# Side-chain edits in an antibody Fv against a Methanosphaera desulfoferrodoxin domain protein

The starting design was an antibody Fv modelled against the desulfoferrodoxin ferrous iron-binding domain-containing protein from Methanosphaera, where it sat on a highly charged, loop-rich surface.

Starting design: VH: QVQLVQSGAEVKKPGASVKVSCKAFGYTFNNYAIHWVRQAPGQGLEWVGWIIFFKGRTNYAQKFQGRVTMTRDTSISTAYMELSRLRSDDTAVYYCARTDTGSYYFDIWGQGTMVTVSS VL: DIQMTQSPSSVSASVGDRVTIACRASESIDDFLNWYQQRPGKAPQLLIYDANKLQSGVPSRFSGSGSGTDFTLTINSLQPEDFATYYCQQSESEPKTFGGGTKLEIK

Target, possibly a single domain of the full protein: MVDFDFTNIIQCKNSGNVMELIYPGPTVDVNHVNIVEAKTEGEGEAKHLPVITRVDDGYTVKVGDIEHPMDEDHYIAVIEIIADGQVHKQYLKPGDKPEATFKIPEAENITAREFCTKHGLWQV

In silico complex, binder last:
Amino acid sequence: MVDFDFTNIIQCKNSGNVMELIYPGPTVDVNHVNIVEAKTEGEGEAKHLPVITRVDDGYTVKVGDIEHPMDEDHYIAVIEIIADGQVHKQYLKPGDKPEATFKIPEAENITAREFCTKHGLWQV
Amino acid sequence: QVQLVQSGAEVKKPGASVKVSCKAFGYTFNNYAIHWVRQAPGQGLEWVGWIIFFKGRTNYAQKFQGRVTMTRDTSISTAYMELSRLRSDDTAVYYCARTDTGSYYFDIWGQGTMVTVSS
Amino acid sequence: DIQMTQSPSSVSASVGDRVTIACRASESIDDFLNWYQQRPGKAPQLLIYDANKLQSGVPSRFSGSGSGTDFTLTINSLQPEDFATYYCQQSESEPKTFGGGTKLEIK
Repeated sequence: MVDFDFTNIIQCKNSGNVMELIYPGPTVDVNHVNIVEAKTEGEGEAKHLPVITRVDDGYTVKVGDIEHPMDEDHYIAVIEIIADGQVHKQYLKPGDKPEATFKIPEAENITAREFCTKHGLWQV
Repeated sequence: QVQLVQSGAEVKKPGASVKVSCKAFGYTFNNYAIHWVRQAPGQGLEWVGWIIFFKGRTNYAQKFQGRVTMTRDTSISTAYMELSRLRSDDTAVYYCARTDTGSYYFDIWGQGTMVTVSS
Repeated sequence: DIQMTQSPSSVSASVGDRVTIACRASESIDDFLNWYQQRPGKAPQLLIYDANKLQSGVPSRFSGSGSGTDFTLTINSLQPEDFATYYCQQSESEPKTFGGGTKLEIK
């Protein structure tokens, strides 16, 4: 049995659809989905690793230290911040800036992640 | 205007080391990785490894582990590849090539550096 | 490691001909497949990236197609400057690997 968390990202092997797991059933059908492993380093890290900045009443997350392209066939589809048992997300589309601001209380433990349509899931 | 300029040809004896430089012009060096690719005379292309300029992290093809070291000097926008314990089958043209750190194709190549290893 | 098999290893053709070069990956690489042209004595130059995208400045007579494991470079109406060696390269995983090359010679 695979150990699932409510924040897991899964991808359908057949369709390629990327989904967020809300609650695991009794059995996860690994023949049909993959758990998407988030990257924390690699060749693309300068443009893919989220950068979290504290702002007046929340956090701004930009992707990455060097701005990622936002083209029709290659863009950041979602930015998420995970804090205090909550997932906050901003969906993006081609042409948007690859950043999002989340108005949430200061938190000691924050995870930020993003999904690139070509290069997958990245987090810090 | 964007270009990569490599150091000149080298002739070495077996057992020696060689260090090839690759200087970047006309772009923001931190945004890119530098890959090293070699081509033995009359042969195809072989990937050696990469260095990301942003953090200086490296990854090498298994074949070169223990013999290759890639470094960069941010103050002069230059990447280096050092290959040690040279042998005759290391005779090749060594290219540097860049990739955008958000895309994985070699859009600009250096002119190549011939390294000849002969006794 | 992902092995890239390129065919044919050489082809003779005339100016004006249409040439097709094949590249096969040992496992799926989605569309992470690039094509390079190398003229004698010169560095490779990017032609096609991500299977079918034409690099800026490359003539429209070049095109790429395919996904998964099977890919094709097509050159329509060959010109004298197209006589060169062509390489495919996968960037799905490391080590990055190249096909063995296809030498295009004038007939």

Numbering is sequential along each chain, with no antibody scheme applied. Binder residues are marked VH or VL, and unmarked residues belong to the target.

Target Glu43 took a hydrogen bond from VH His35 and a salt bridge from VL Lys96, with VH Trp50, VH Ile52 and VH Tyr104 packed around it. VH Arg57 paired with Glu41 and Glu45, and VH Asp100 with Lys47. VL Asp31 and VL Asp50 met Lys118, while VL Lys53 paired with Asp73.

Nothing was measured experimentally: all structures and binding effects here are computed predictions. Each variant was compared with the reference, meaning the best design up to that point.

## VH phenylalanine 54 to tyrosine

Changing VH phenylalanine 54 to tyrosine was predicted to be helpful, and the variant became the reference. This CDR-H2 ring still rested against Ala46 and Asp65, and now also hydrogen-bonded to Asp65. VH Arg57 gained packing against Glu45 as well. A hydroxyl beside an acidic residue plausibly added a polar interaction at no cost in packing.

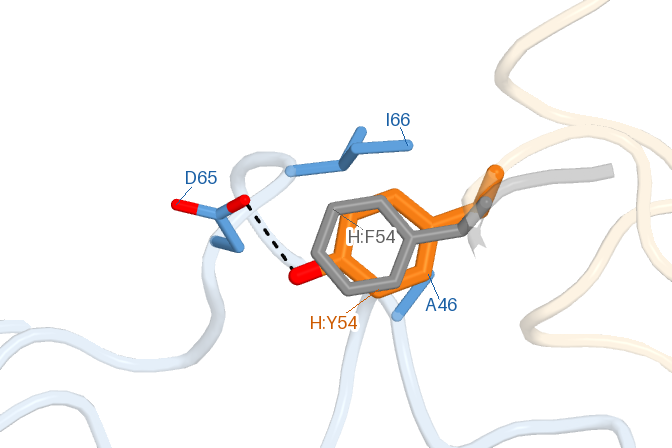
VH phenylalanine 54 (gray) to tyrosine (orange), with target Ala46, Asp65 and Ile66 in blue. The close-ups each come from a single predicted structure, whose polar contacts are dashed; the text counts only contacts that most of the models share.

## VH asparagine 31 to tyrosine

The calculation disfavored VH asparagine 31 to tyrosine, so asparagine stayed. Either side chain at this CDR-H1 position lay against Ile66, so the larger ring found no new partner. VH Arg57 also lost its packing against Glu45, which may have contributed.

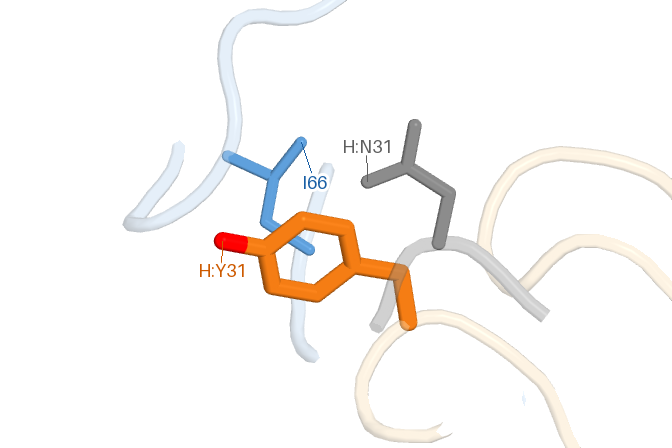
VH asparagine 31 to tyrosine, beside target Ile66.

## VH arginine 57 to tyrosine

With VH arginine 57 changed to tyrosine, the Fv was predicted to bind far worse, and the edit was dropped. The CDR-H2 arginine had formed salt bridges with Glu41 and Glu45, which a neutral ring cannot do. Losing them is a likely cause, although the variant could not be placed reliably enough to read its contacts.

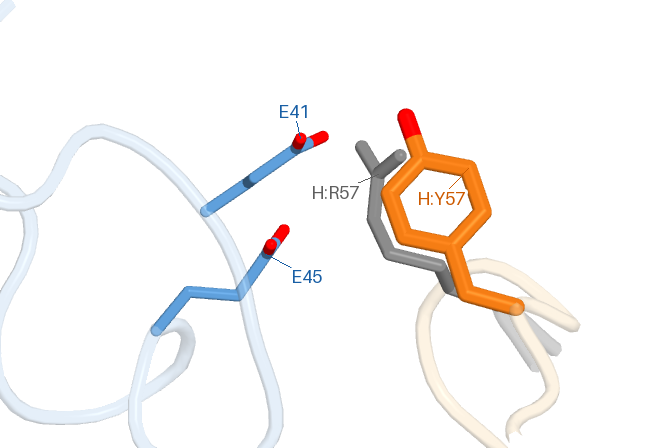
VH arginine 57 to tyrosine, with target Glu41 and Glu45.

## VH arginine 57 to asparagine

VH arginine 57 to asparagine was also strongly disfavored, leaving arginine in place. Again the modelled arrangement was too uncertain to interpret. Since a large aromatic and a small amide both fared badly, the glutamates probably call for arginine's positive charge and reach.

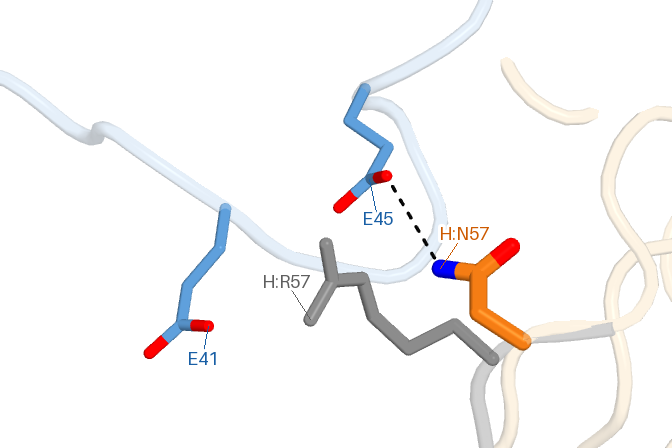
VH arginine 57 to asparagine, with target Glu41 and Glu45.

## VH serine 103 to arginine

The modelled interaction got stronger on changing VH serine 103 to arginine, and this edit was carried forward. The CDR-H3 serine had only grazed His119, whereas arginine reached Asp71 and formed a salt bridge. The backbone of VH Gly102 also regained a hydrogen bond to His74 seen in the starting design. Giving an acidic loop residue a charged partner is the simplest explanation.

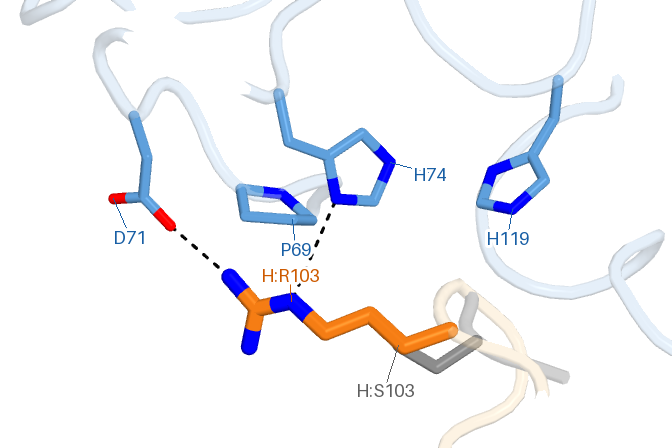
VH serine 103 to arginine, among target Pro69, Asp71, His74 and His119.

## VH glycine 102 to alanine

VH glycine 102 to alanine was favored by the calculation and joined the reference. Glycine had made backbone hydrogen bonds to His74 and His119. Alanine kept the His74 bond, lost the other, and packed against Lys47 and Pro69. Its methyl group probably filled a small gap, and may also have made CDR-H3 less flexible.

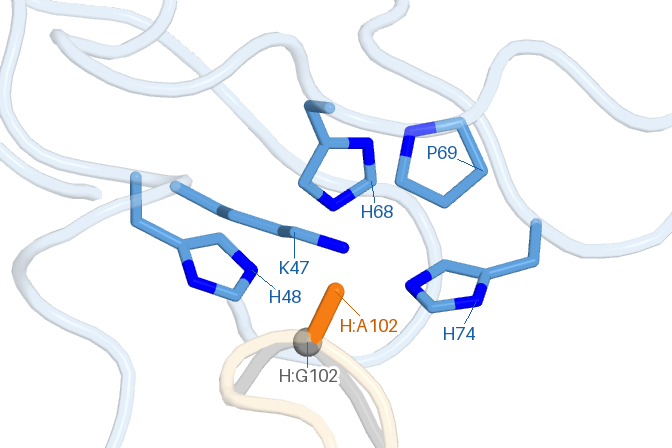
VH glycine 102 to alanine, with target Lys47, His48, His68, Pro69 and His74.

## VH threonine 99 to tyrosine

Changing VH threonine 99 to tyrosine was predicted to be very harmful, and it was not kept. Both residues hydrogen-bonded to Glu43 from the start of CDR-H3, and tyrosine added packing there. Other contacts appeared nearby, while VH Ala102 lost its hold on Lys47. These changes do not explain so large a penalty, though the ring may have crowded the already enclosed Glu43.

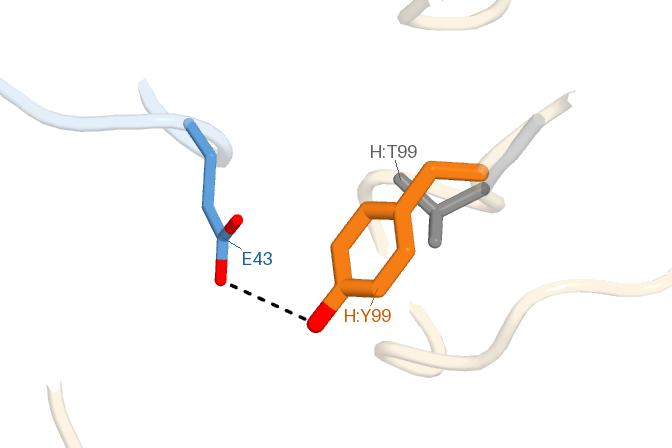
VH threonine 99 to tyrosine, next to target Glu43.

## VH tyrosine 104 to phenylalanine

VH tyrosine 104 to phenylalanine was predicted to be harmless but no real gain, so the reference stood. The CDR-H3 ring still covered Glu43, Gly44 and His119, losing only a hydrogen bond to the Gly44 backbone. That suggests the hydroxyl contributed little.

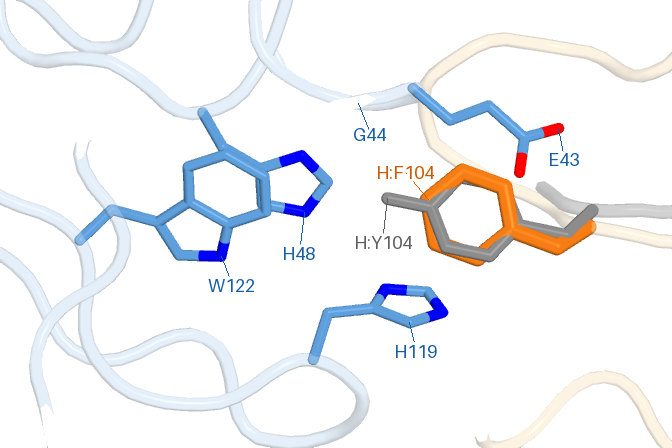
VH tyrosine 104 to phenylalanine, with target Glu43, Gly44, His48, His119 and Trp122.

## VH arginine 103 to isoleucine

Taking VH arginine 103 to isoleucine weakened the modelled interaction, and arginine was retained. In the reference it lay along Pro69 and paired with Asp71, while isoleucine merely brushed His74 and His119. A backbone hydrogen bond gained between VH Ala102 and His119 apparently did not compensate. Like serine, isoleucine lacks the length and charge for the salt bridge.

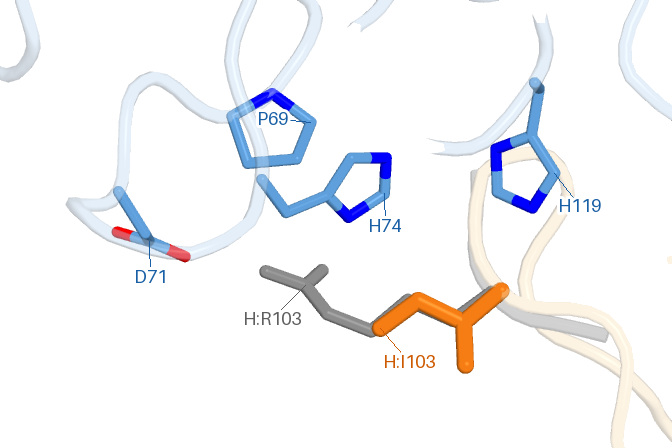
VH arginine 103 to isoleucine, among target Pro69, Asp71, His74 and His119.

## VH threonine 101 to tryptophan

The calculation strongly disfavored VH threonine 101 to tryptophan, and the variant was set aside. This CDR-H3 threonine had made only light contact with Glu43, Gly44, Ala46, Lys47 and His48. Tryptophan packed against Ala46, Lys47 and Ile66, and the VH Ala102 backbone gained a hydrogen bond to His119. The contacts alone do not account for the result; perhaps the bulky indole fitted only with strain.

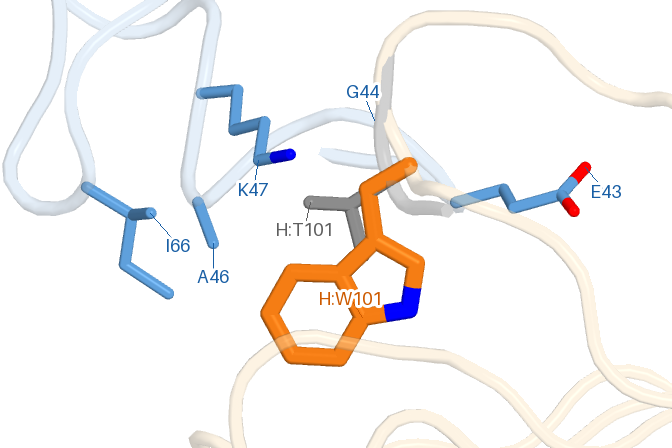
VH threonine 101 to tryptophan, with target Glu43, Gly44, Ala46, Lys47 and Ile66.

## VL phenylalanine 32 to asparagine

Predicted binding hardly moved with VL phenylalanine 32 to asparagine, so phenylalanine stayed. The CDR-L1 ring had leaned on Lys118 and His119, and asparagine replaced this with a hydrogen bond to Lys118. The polar contact seems to have roughly offset the lost packing.

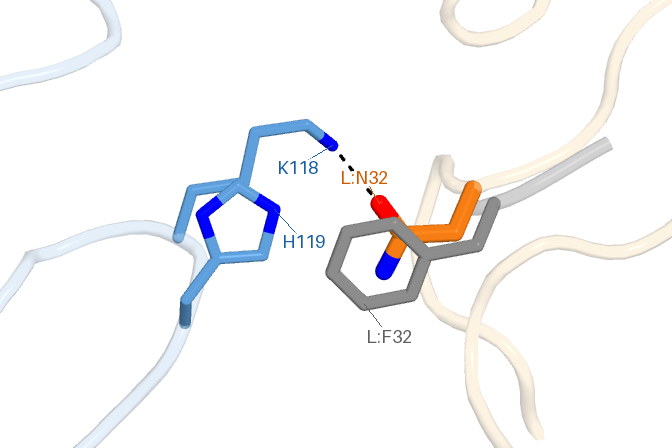
VL phenylalanine 32 to asparagine, beside target Lys118 and His119.

## VH asparagine 30 to phenylalanine

VH asparagine 30 to phenylalanine was about neutral in the calculation and was not adopted. A glancing contact with Ile66 became fuller packing, and VH Asn31 settled against Ile66 too. Extra hydrophobic contact from this part of CDR-H1 appeared to be worth little.

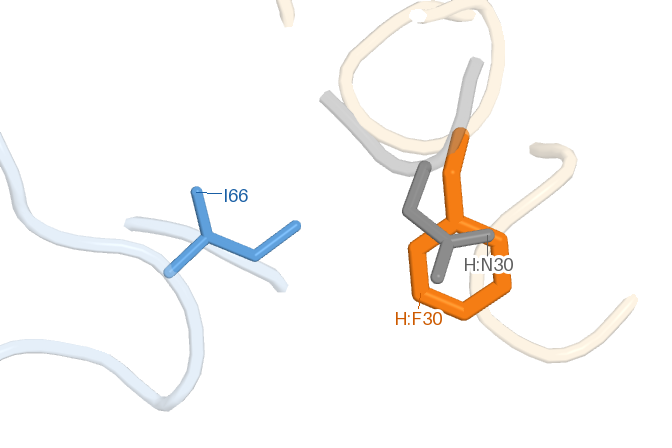
VH asparagine 30 to phenylalanine, near target Ile66.

## VH alanine 33 to histidine

The variant carrying VH alanine 33 to histidine was predicted to bind worse and was discarded. The CDR-H1 alanine had no consistent contact with the target. Histidine pressed against Glu43 and hydrogen-bonded to its backbone, and VH Thr101 gained packing against Ala46 and Lys47. However, VH Ile52 lost its contact with Glu43, so the imidazole may have disturbed a better arrangement.

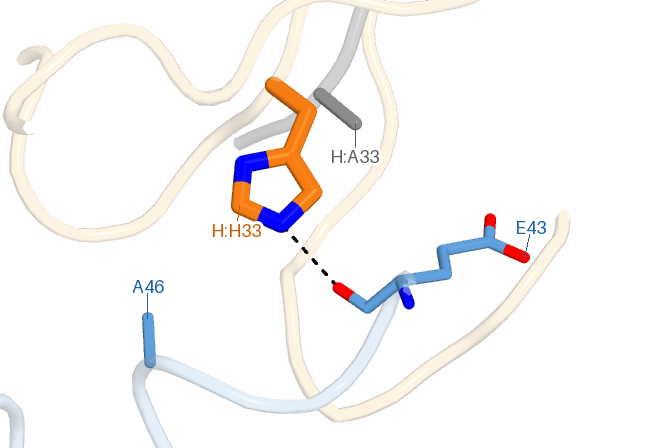
VH alanine 33 to histidine, with target Glu43 and Ala46.

## VH threonine 101 to tyrosine

Changing VH threonine 101 to tyrosine strengthened the modelled interaction, making this the new reference. Threonine's light contacts gave way to packing against Gly44, Ala46, Lys47 and Ile66. Tryptophan had reached the same residues except Gly44, yet was strongly disfavored. Shape therefore seems to matter more than bulk, with the narrower ring probably fitting better against this short helix and its neighboring loops.

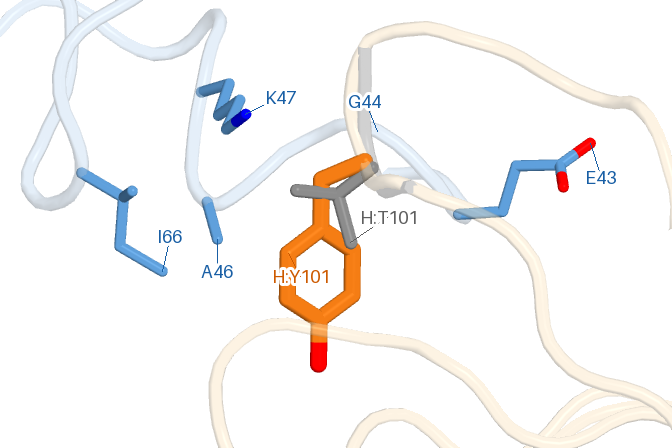
VH threonine 101 to tyrosine, with target Glu43, Gly44, Ala46, Lys47 and Ile66.

## VL phenylalanine 32 to histidine

VL phenylalanine 32 to histidine left predicted binding essentially level, and the reference was unchanged. Histidine stayed against Lys118 and hydrogen-bonded to its backbone, but gave up the packing with His119. Together with the asparagine variant, this suggests a tolerant position with several ways to engage Lys118.

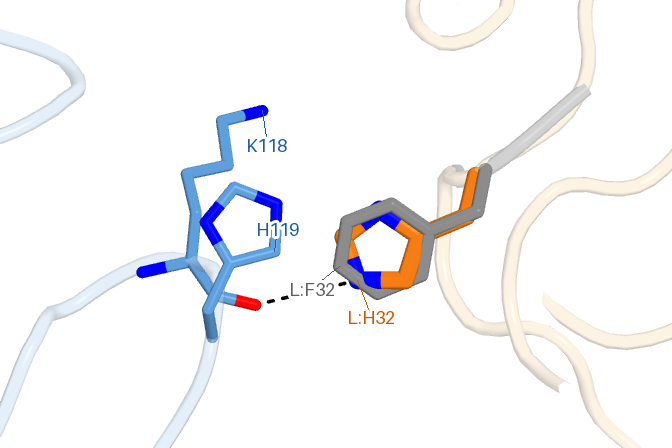
VL phenylalanine 32 to histidine, beside target Lys118 and His119.

## VH tyrosine 104 to leucine

VH tyrosine 104 to leucine was predicted to be harmful, so tyrosine remained. Leucine still met Glu43 and His119 but no longer covered Gly44, and VH Arg103 lost its packing against Pro69. Hydrogen bonds appeared from VH Thr99 to Glu43 and from the VH Ala102 backbone to His119. Since phenylalanine was tolerated, the flat aromatic ring is probably what this position needs.

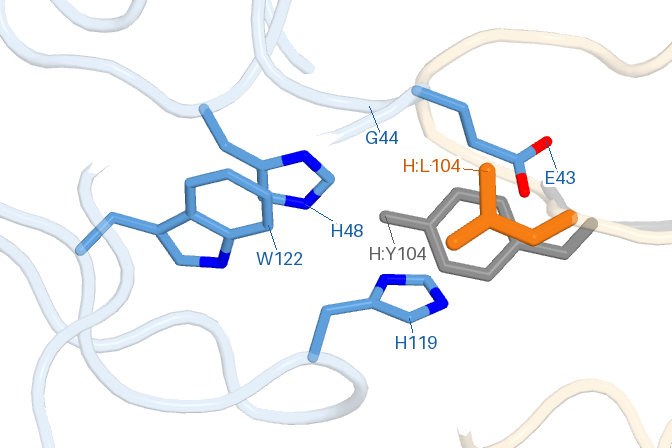
VH tyrosine 104 to leucine, with target Glu43, Gly44, His48, His119 and Trp122.

## The final design

The best design combined four VH edits: phenylalanine 54 to tyrosine, threonine 101 to tyrosine, glycine 102 to alanine and serine 103 to arginine. It was predicted to bind far better than the start, with a confidently modelled interface.

Final design: VH: QVQLVQSGAEVKKPGASVKVSCKAFGYTFNNYAIHWVRQAPGQGLEWVGWIIFYKGRTNYAQKFQGRVTMTRDTSISTAYMELSRLRSDDTAVYYCARTDYARYYFDIWGQGTMVTVSS VL: DIQMTQSPSSVSASVGDRVTIACRASESIDDFLNWYQQRPGKAPQLLIYDANKLQSGVPSRFSGSGSGTDFTLTINSLQPEDFATYYCQQSESEPKTFGGGTKLEIK

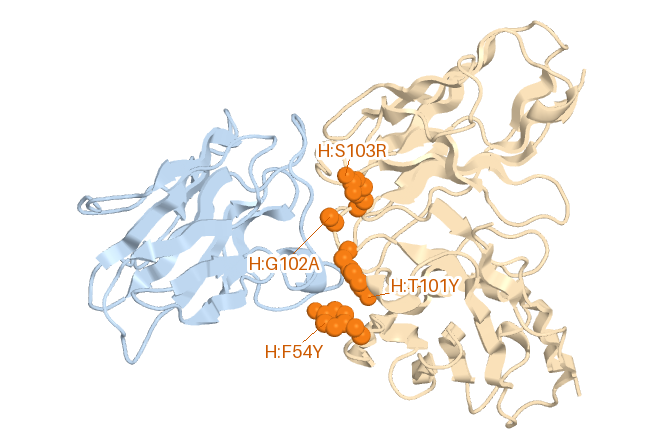
The whole final complex, with the target pale blue, the binder pale orange and side chains that differ from the start as orange spheres.

## What this target wants from a binder

The predictions favor long, positive side chains facing the acidic patches: arginine at VH 57 for Glu41 and Glu45, and at VH 103 for Asp71. The binder's salt bridges to Glu43, Lys47, Asp73 and Lys118 persisted in the final model, although the residues making them were never varied.

In CDR-H3, the calculation prefers a close fit, with tyrosine at VH 101, alanine at VH 102, and tyrosine or phenylalanine at VH 104. Tyrosine is also favored at VH 54, though its hydrogen bond to Asp65 was absent from the final model, leaving the reason uncertain. VH 30 and VL 32 tolerated the edits tried.

The predictions argue against removing either arginine, losing the ring at VH 104, or placing tryptophan at VH 101 or tyrosine at VH 31. They also disfavor larger residues beside Glu43 at VH 33 and VH 99, where added contacts came with weaker predicted binding.